# Tuning an antibody Fv against a DUF3052 domain-containing protein

The residue to watch on this DUF3052 domain-containing protein is a loop aspartate, a negative charge in a mostly uncharged site. Its loop also carries a tyrosine, an isoleucine and a proline, with a short strand and helical surfaces nearby. Every structure and outcome here is a computed prediction, and nothing has been measured in an assay.

Target sequence: MDEKSFVKLGIKEHSSVLVFSPPEIVVQDISNMTLPSGSKISYIPNDLFDIALIFVRNQLDVLELAAASVAALKRGGNLWFAFPAKGSRLETDLSESVGWATLVDSGWSKKEYFDLNNGWTAIKFTEPRI

Starting Fv: VH: QVQLQESGPGLVKPSETLSLTCTVSGFSISDFYWHWVRQAPGKGLEWLGVISGKGYTFYNTPFTSRLTISVDTSKNQFSLKLSSVTAADTAVYYCARLGNTGDDHWGQGTLVTVSS VL: EIVLTQSPDFQSVTPKEKVTITCRASQSENSHLHWYQQKPDQSPKLLIKHASTLQSGIPSRFSGSGSGTDFTLTINSLEAEDAATYYCQQLKSYPATFGQGTKLEIK

Binder residues are labelled VH or VL and numbered sequentially along each chain, not by an antibody scheme. Unlabelled residues belong to the target. The baseline is the best design so far, initially the starting Fv.

## Round 1: VH D31M, VL H50Q, VL Y94A

VH D31 grazes L48, and VL H50 rests against K40. VL Y94, in CDR-L3, covers I44, P45 and N46 and hydrogen-bonds to the P45 backbone.

Scoring places this variant's predicted binding far below the baseline's, and no reliable pose emerges. Losing the tyrosine's ring and hydroxyl is the likeliest cause, though the edits aren't separated.

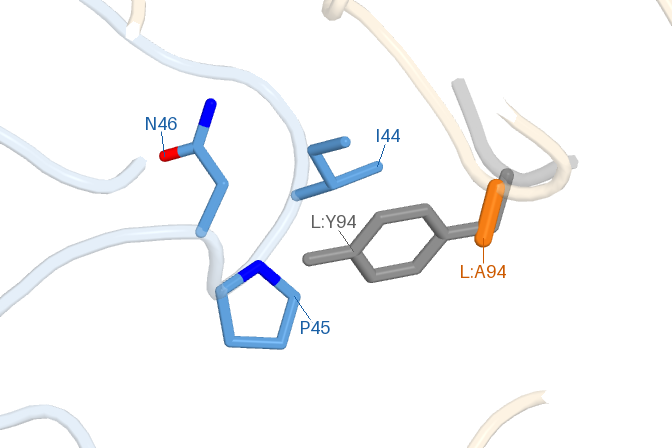
VL Y94A is overlaid on the baseline pose near I44, P45 and N46, with the old side chain gray, the new one orange and the target blue. Throughout, dashed lines are the polar contacts of just the one model drawn; the text counts only contacts that most of the models share.

## Round 2: VH D31W, VH N100Y, VL H32L

VH D31 sits at the rim by L48. VH N100, in CDR-H3, touches S42 and makes a backbone hydrogen bond with D47, while VL H32, in CDR-L1, bonds to the I41 backbone.

Relative to the baseline, these edits make the Fv a much poorer predicted binder, with no convincing placement. Leucine cannot replace histidine's hydrogen bond, and the new aromatics may be too bulky.

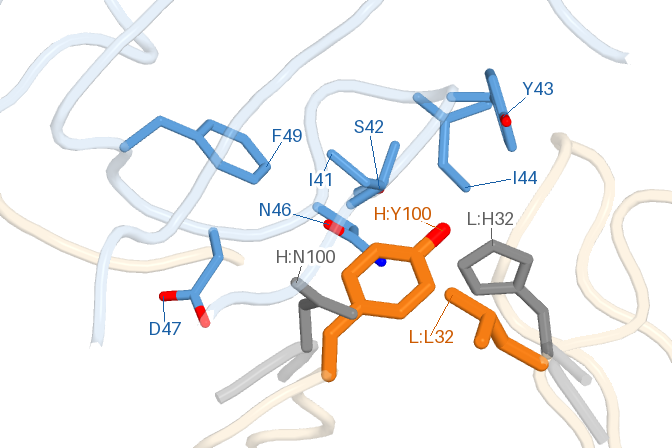
VH N100Y and VL H32L are overlaid on the baseline pose near I41, S42 and D47.

## Round 3: VH T101A, VL K92N

VH T101 touches K40 and holds D47 through both backbone and side-chain hydrogen bonds. VL K92 lies against Y43.

We'd expect this variant to bind more weakly than the baseline. Its pose is uncertain, but alanine has no hydroxyl for D47, and asparagine probably offers Y43 less surface than lysine does.

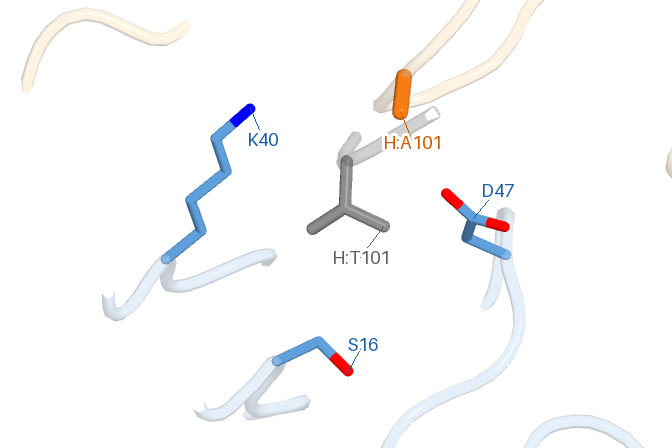
VH T101A is shown with S16, K40 and D47.

## Round 4: VH Y33N, VH N100S, VL S93Y

VH Y33, in CDR-H1, spans P45, N46 and D47. VH N100 meets S42 and D47, and VL S93 only brushes I44.

In terms of predicted binding, this is a large step backward, and the complex has no dependable geometry. Shrinking two side chains beside the target's loop plausibly leaves it poorly supported.

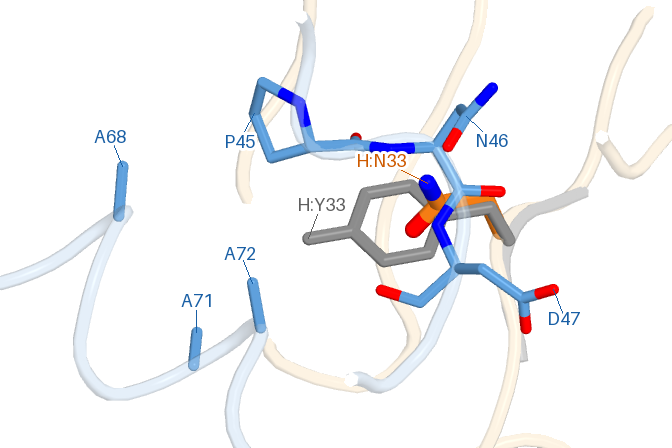
VH Y33N is overlaid on the baseline pose near P45, N46 and D47.

## Round 5: VH T101R, VL N30I

VH T101 is the threonine beside K40 that bonds to D47. VL N30 makes glancing contact with V27 and S31.

For this pair, predicted binding is higher, and both edits enter the baseline. VH R101 forms a salt bridge with D47, despite approaching the positive K74, while VL I30 finds no consistent partner. The charge pair is the likelier explanation, though neither edit is tried alone.

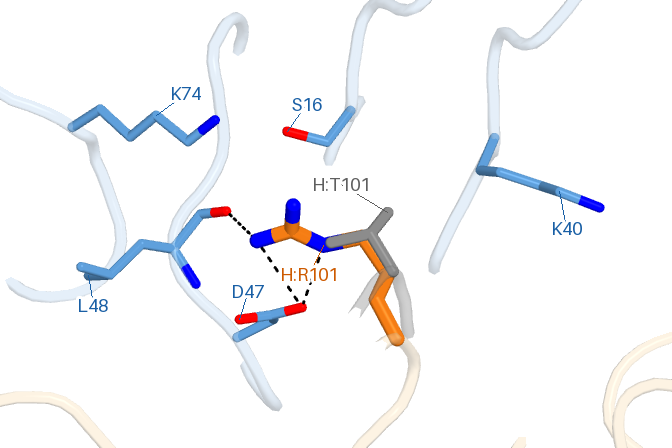
VH T101R is shown with K40, D47 and K74.

## Round 6: VH K54N, VH R101K

VH K54, in CDR-H2, leans on the helical A71, and VH R101 pairs with D47.

Consider these edits together: they worsen predicted binding sharply and yield no trustworthy pose. Lysine keeps the charge but may lack the reach and hydrogen-bond geometry of arginine. The shorter VH N54 could also lose A71.

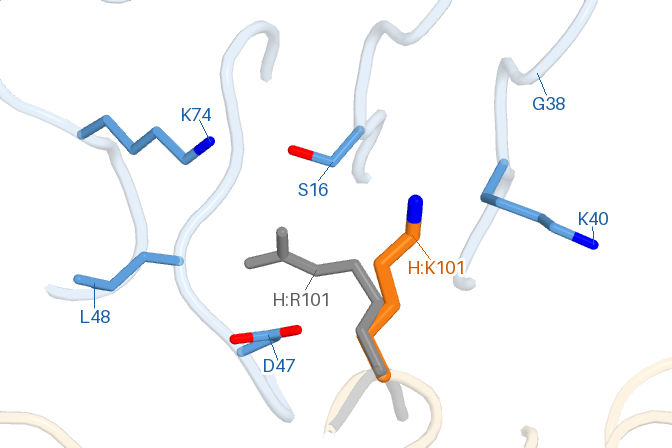
VH R101K is overlaid on the baseline pose near K40, D47 and K74.

## Round 7: VL K92F, VL A96E

Both positions lie in CDR-L3. VL K92 contacts Y43, whereas VL A96 has no lasting target contact.

Scoring puts the pair's predicted binding far above the baseline's, so both carry forward. VL F92 sits against V27 and Y43, and VL E96 reaches I44. Nearby, VL I30 gains V27 while VL L91 eases away from I44.

A phenyl ring plausibly suits a valine and tyrosine patch better than a charged lysine does. The glutamate may contribute too.

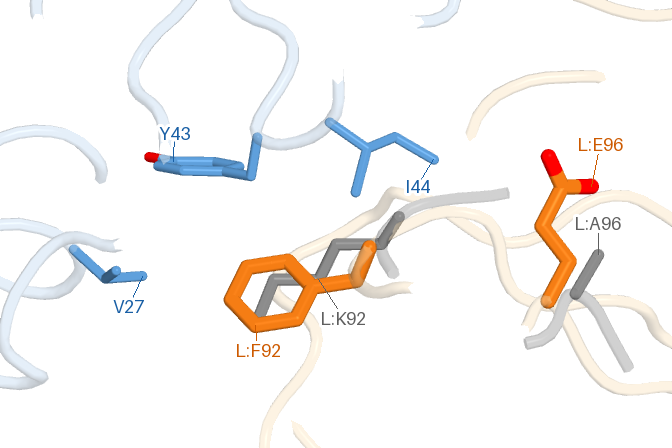
VL K92F and VL A96E are shown with V27, Y43 and I44.

## Round 8: VL E29V, VL I30N, VL L91F

VL E29 has no regular target partner, VL I30 rests on V27 and S31, and VL L91 skims I44.

These edits make the Fv a better predicted binder, and it becomes the baseline. The restored VL N30 hydrogen-bonds to S31, a sensible match of amide and hydroxyl that may explain the gain. VL V29 stays off the target and VL F91 only grazes I44 and N46, so contacts say little about their roles.

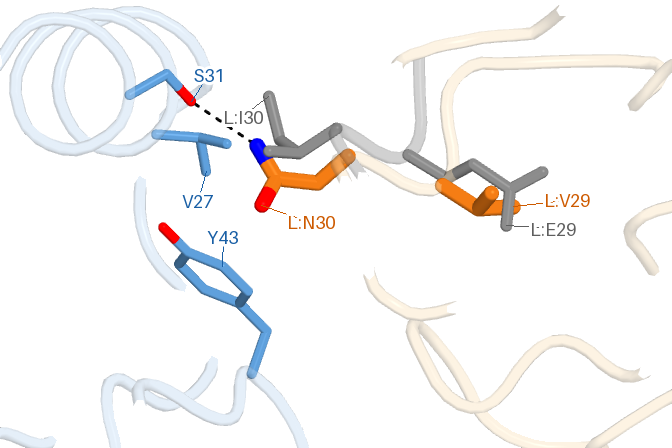
VL I30N and VL E29V are shown with V27, S31 and Y43.

## Round 9: VH Y33N, VH K54R

VH Y33 lies across P45, N46 and D47, and VH K54 touches A71.

For this variant, we'd expect much weaker binding than the baseline's. VH N33 still meets N46 and D47 and bonds to the P45 backbone, while VH R54 bonds to the backbones of A71 and L73. However, VH F58 loses P45, and VH R101 nears K74. The added hydrogen bonds apparently cannot make up for lost aromatic packing around the proline.

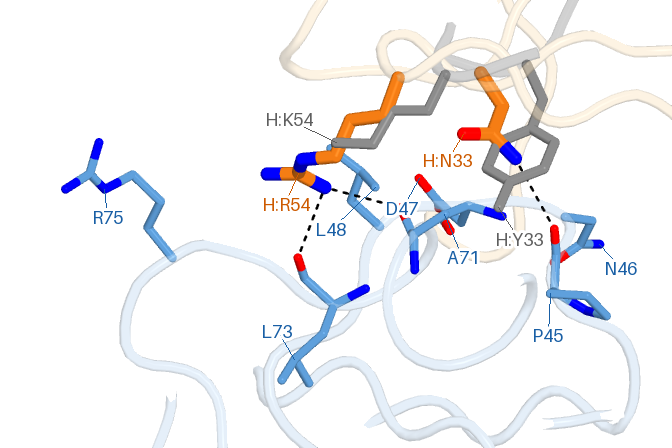
VH Y33N and VH K54R are shown with P45, N46, D47, A71 and L73.

## Round 10: VH Y33V, VH Y56F, VL F92P

VH Y33 covers P45 through D47, VH Y56 lies along A67, A68 and A71, and VL F92 contacts V27 and Y43.

For predicted binding, this is a major setback from the baseline, without a credible pose. Two contact rings disappear, and proline may also distort CDR-L3.

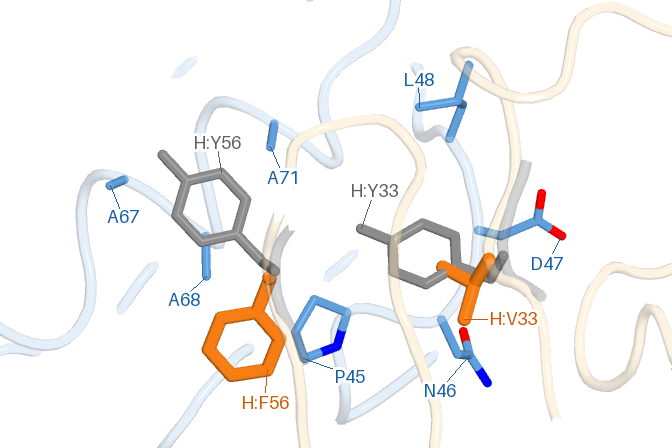
VH Y33V and VH Y56F are overlaid on the baseline pose near P45, D47, A68 and A71.

## Round 11: VH N100H, VL H32L, VL Y94I

VH N100 engages S42 and D47. VL H32 bonds to the I41 backbone and touches Y43, while VL Y94 covers I44 and P45 and bonds to the latter's backbone.

Computed binding is far lower than the baseline's, and the Fv's placement is unresolved. Neither new VL side chain can hydrogen-bond, which probably costs both links to the target's backbone.

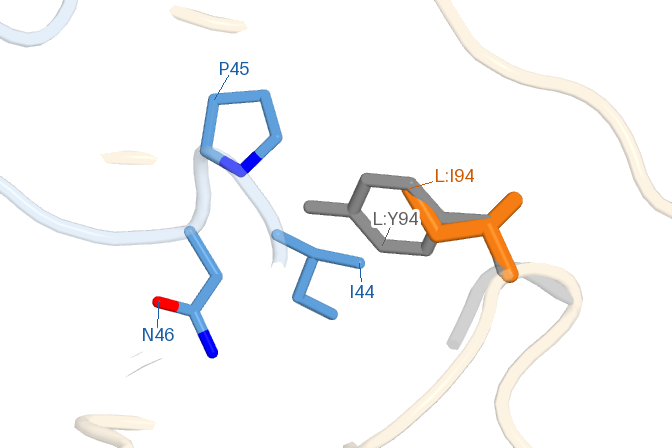
VL Y94I is overlaid on the baseline pose near I44, P45 and N46.

## Round 12: VH Y56F, VH R101N, VL H32N

VH Y56 covers the helical alanines, VH R101 pairs with D47, and VL H32 contacts I41 and Y43.

Take these together and predicted binding falls well below the baseline's. VH N101 keeps the backbone hydrogen bond with D47 but loses the salt bridge, and VL N32 keeps the I41 bond but loses Y43. VH F56 moves to P45, which VH F58 releases, and VL N30 loses its bond to S31. Keeping those backbone bonds seems insufficient when so much else goes.

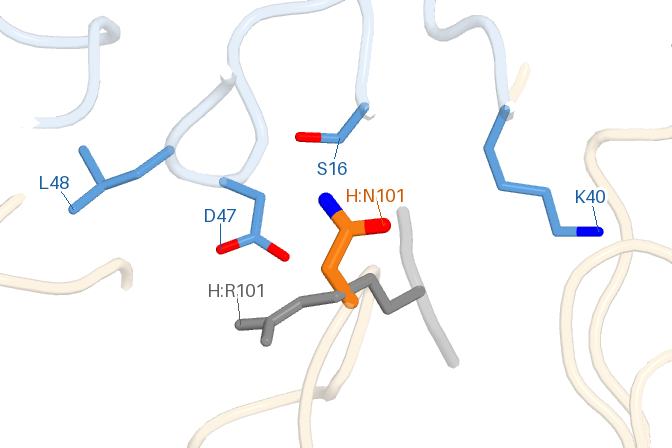
VH R101N is shown with K40, D47 and L48.

## Round 13: VH Y33N, VH N100F

Both original residues meet D47, with VH Y33 also on P45 and N46, and VH N100 on S42.

Scoring ranks predicted binding far beneath the baseline's, and the Fv docks differently. VH N33 bonds to E64 and the L60 backbone. VH F100 contacts F20, P45, E64, L65 and A68, with a backbone hydrogen bond to E64. These contacts probably reflect the loss of the original fit more than a useful new pocket.

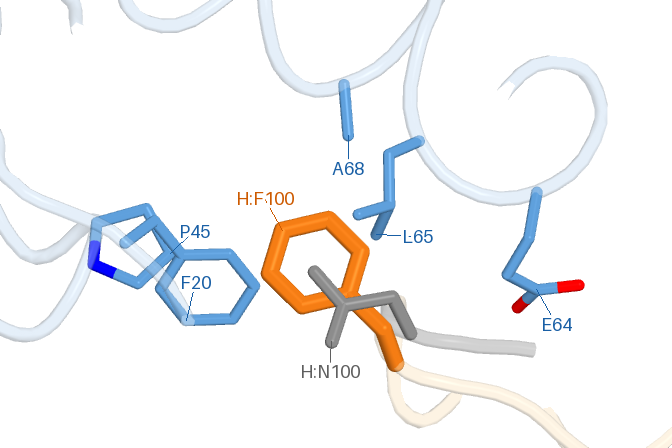
VH N100F is shown near F20, P45, E64, L65 and A68, with the old binder overlaid on the new pose.

## Round 14: VH K54W, VL E96F

VH K54 rests on A71, and VL E96 now only brushes I44.

Relative to the baseline, the pair gives a much poorer predicted binder. VH W54 touches L48 and A71, VL F96 meets I44, and VH Y33 gains a bond to the P45 backbone. But VH Y56 loses A67, A68 and A71, and VH R101 approaches K74. The tryptophan may crowd its neighbour off the helix.

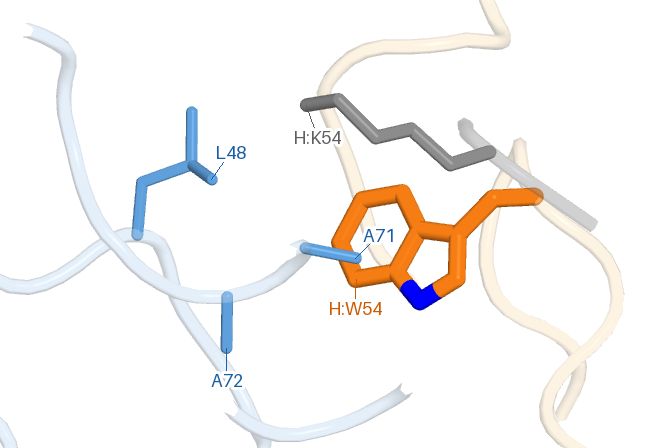
VH K54W is shown with L48, A71 and A72.

## The resulting Fv and what the target wants

The best design is the round 8 variant, predicted to bind far better than the start. It carries VH T101R, VL E29V, VL L91F, VL K92F and VL A96E.

Final Fv: VH: QVQLQESGPGLVKPSETLSLTCTVSGFSISDFYWHWVRQAPGKGLEWLGVISGKGYTFYNTPFTSRLTISVDTSKNQFSLKLSSVTAADTAVYYCARLGNRGDDHWGQGTLVTVSS VL: EIVLTQSPDFQSVTPKEKVTITCRASQSVNSHLHWYQQKPDQSPKLLIKHASTLQSGIPSRFSGSGSGTDFTLTINSLEAEDAATYYCQQFFSYPETFGQGTKLEIK

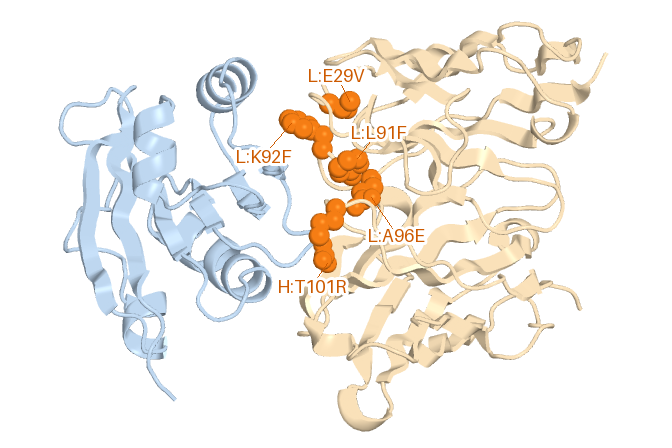
The final complex is shown with the target pale blue, the binder pale orange and side chains that differ from the start as orange spheres.

The predictions favor aromatics around the target's loop: VH Y33, VH F58 and VL Y94 around P45, and VL F92 against Y43 and V27. They favor an arginine for D47, supplied by VH R101 beside the compact VH N100. At the edges, they prefer VL H32 and VL N30 as hydrogen-bond partners for I41 and S31, with VH Y56 and VH K54 along the alanine-rich helix.

Since all edits come in combinations, these preferences are inferences. They argue against removing the loop-facing rings, swapping hydrogen-bonding side chains for aliphatic ones, or adding bulk at VH 54 and VH 100. Be wary, too, of any edit that gains contacts by displacing existing packing.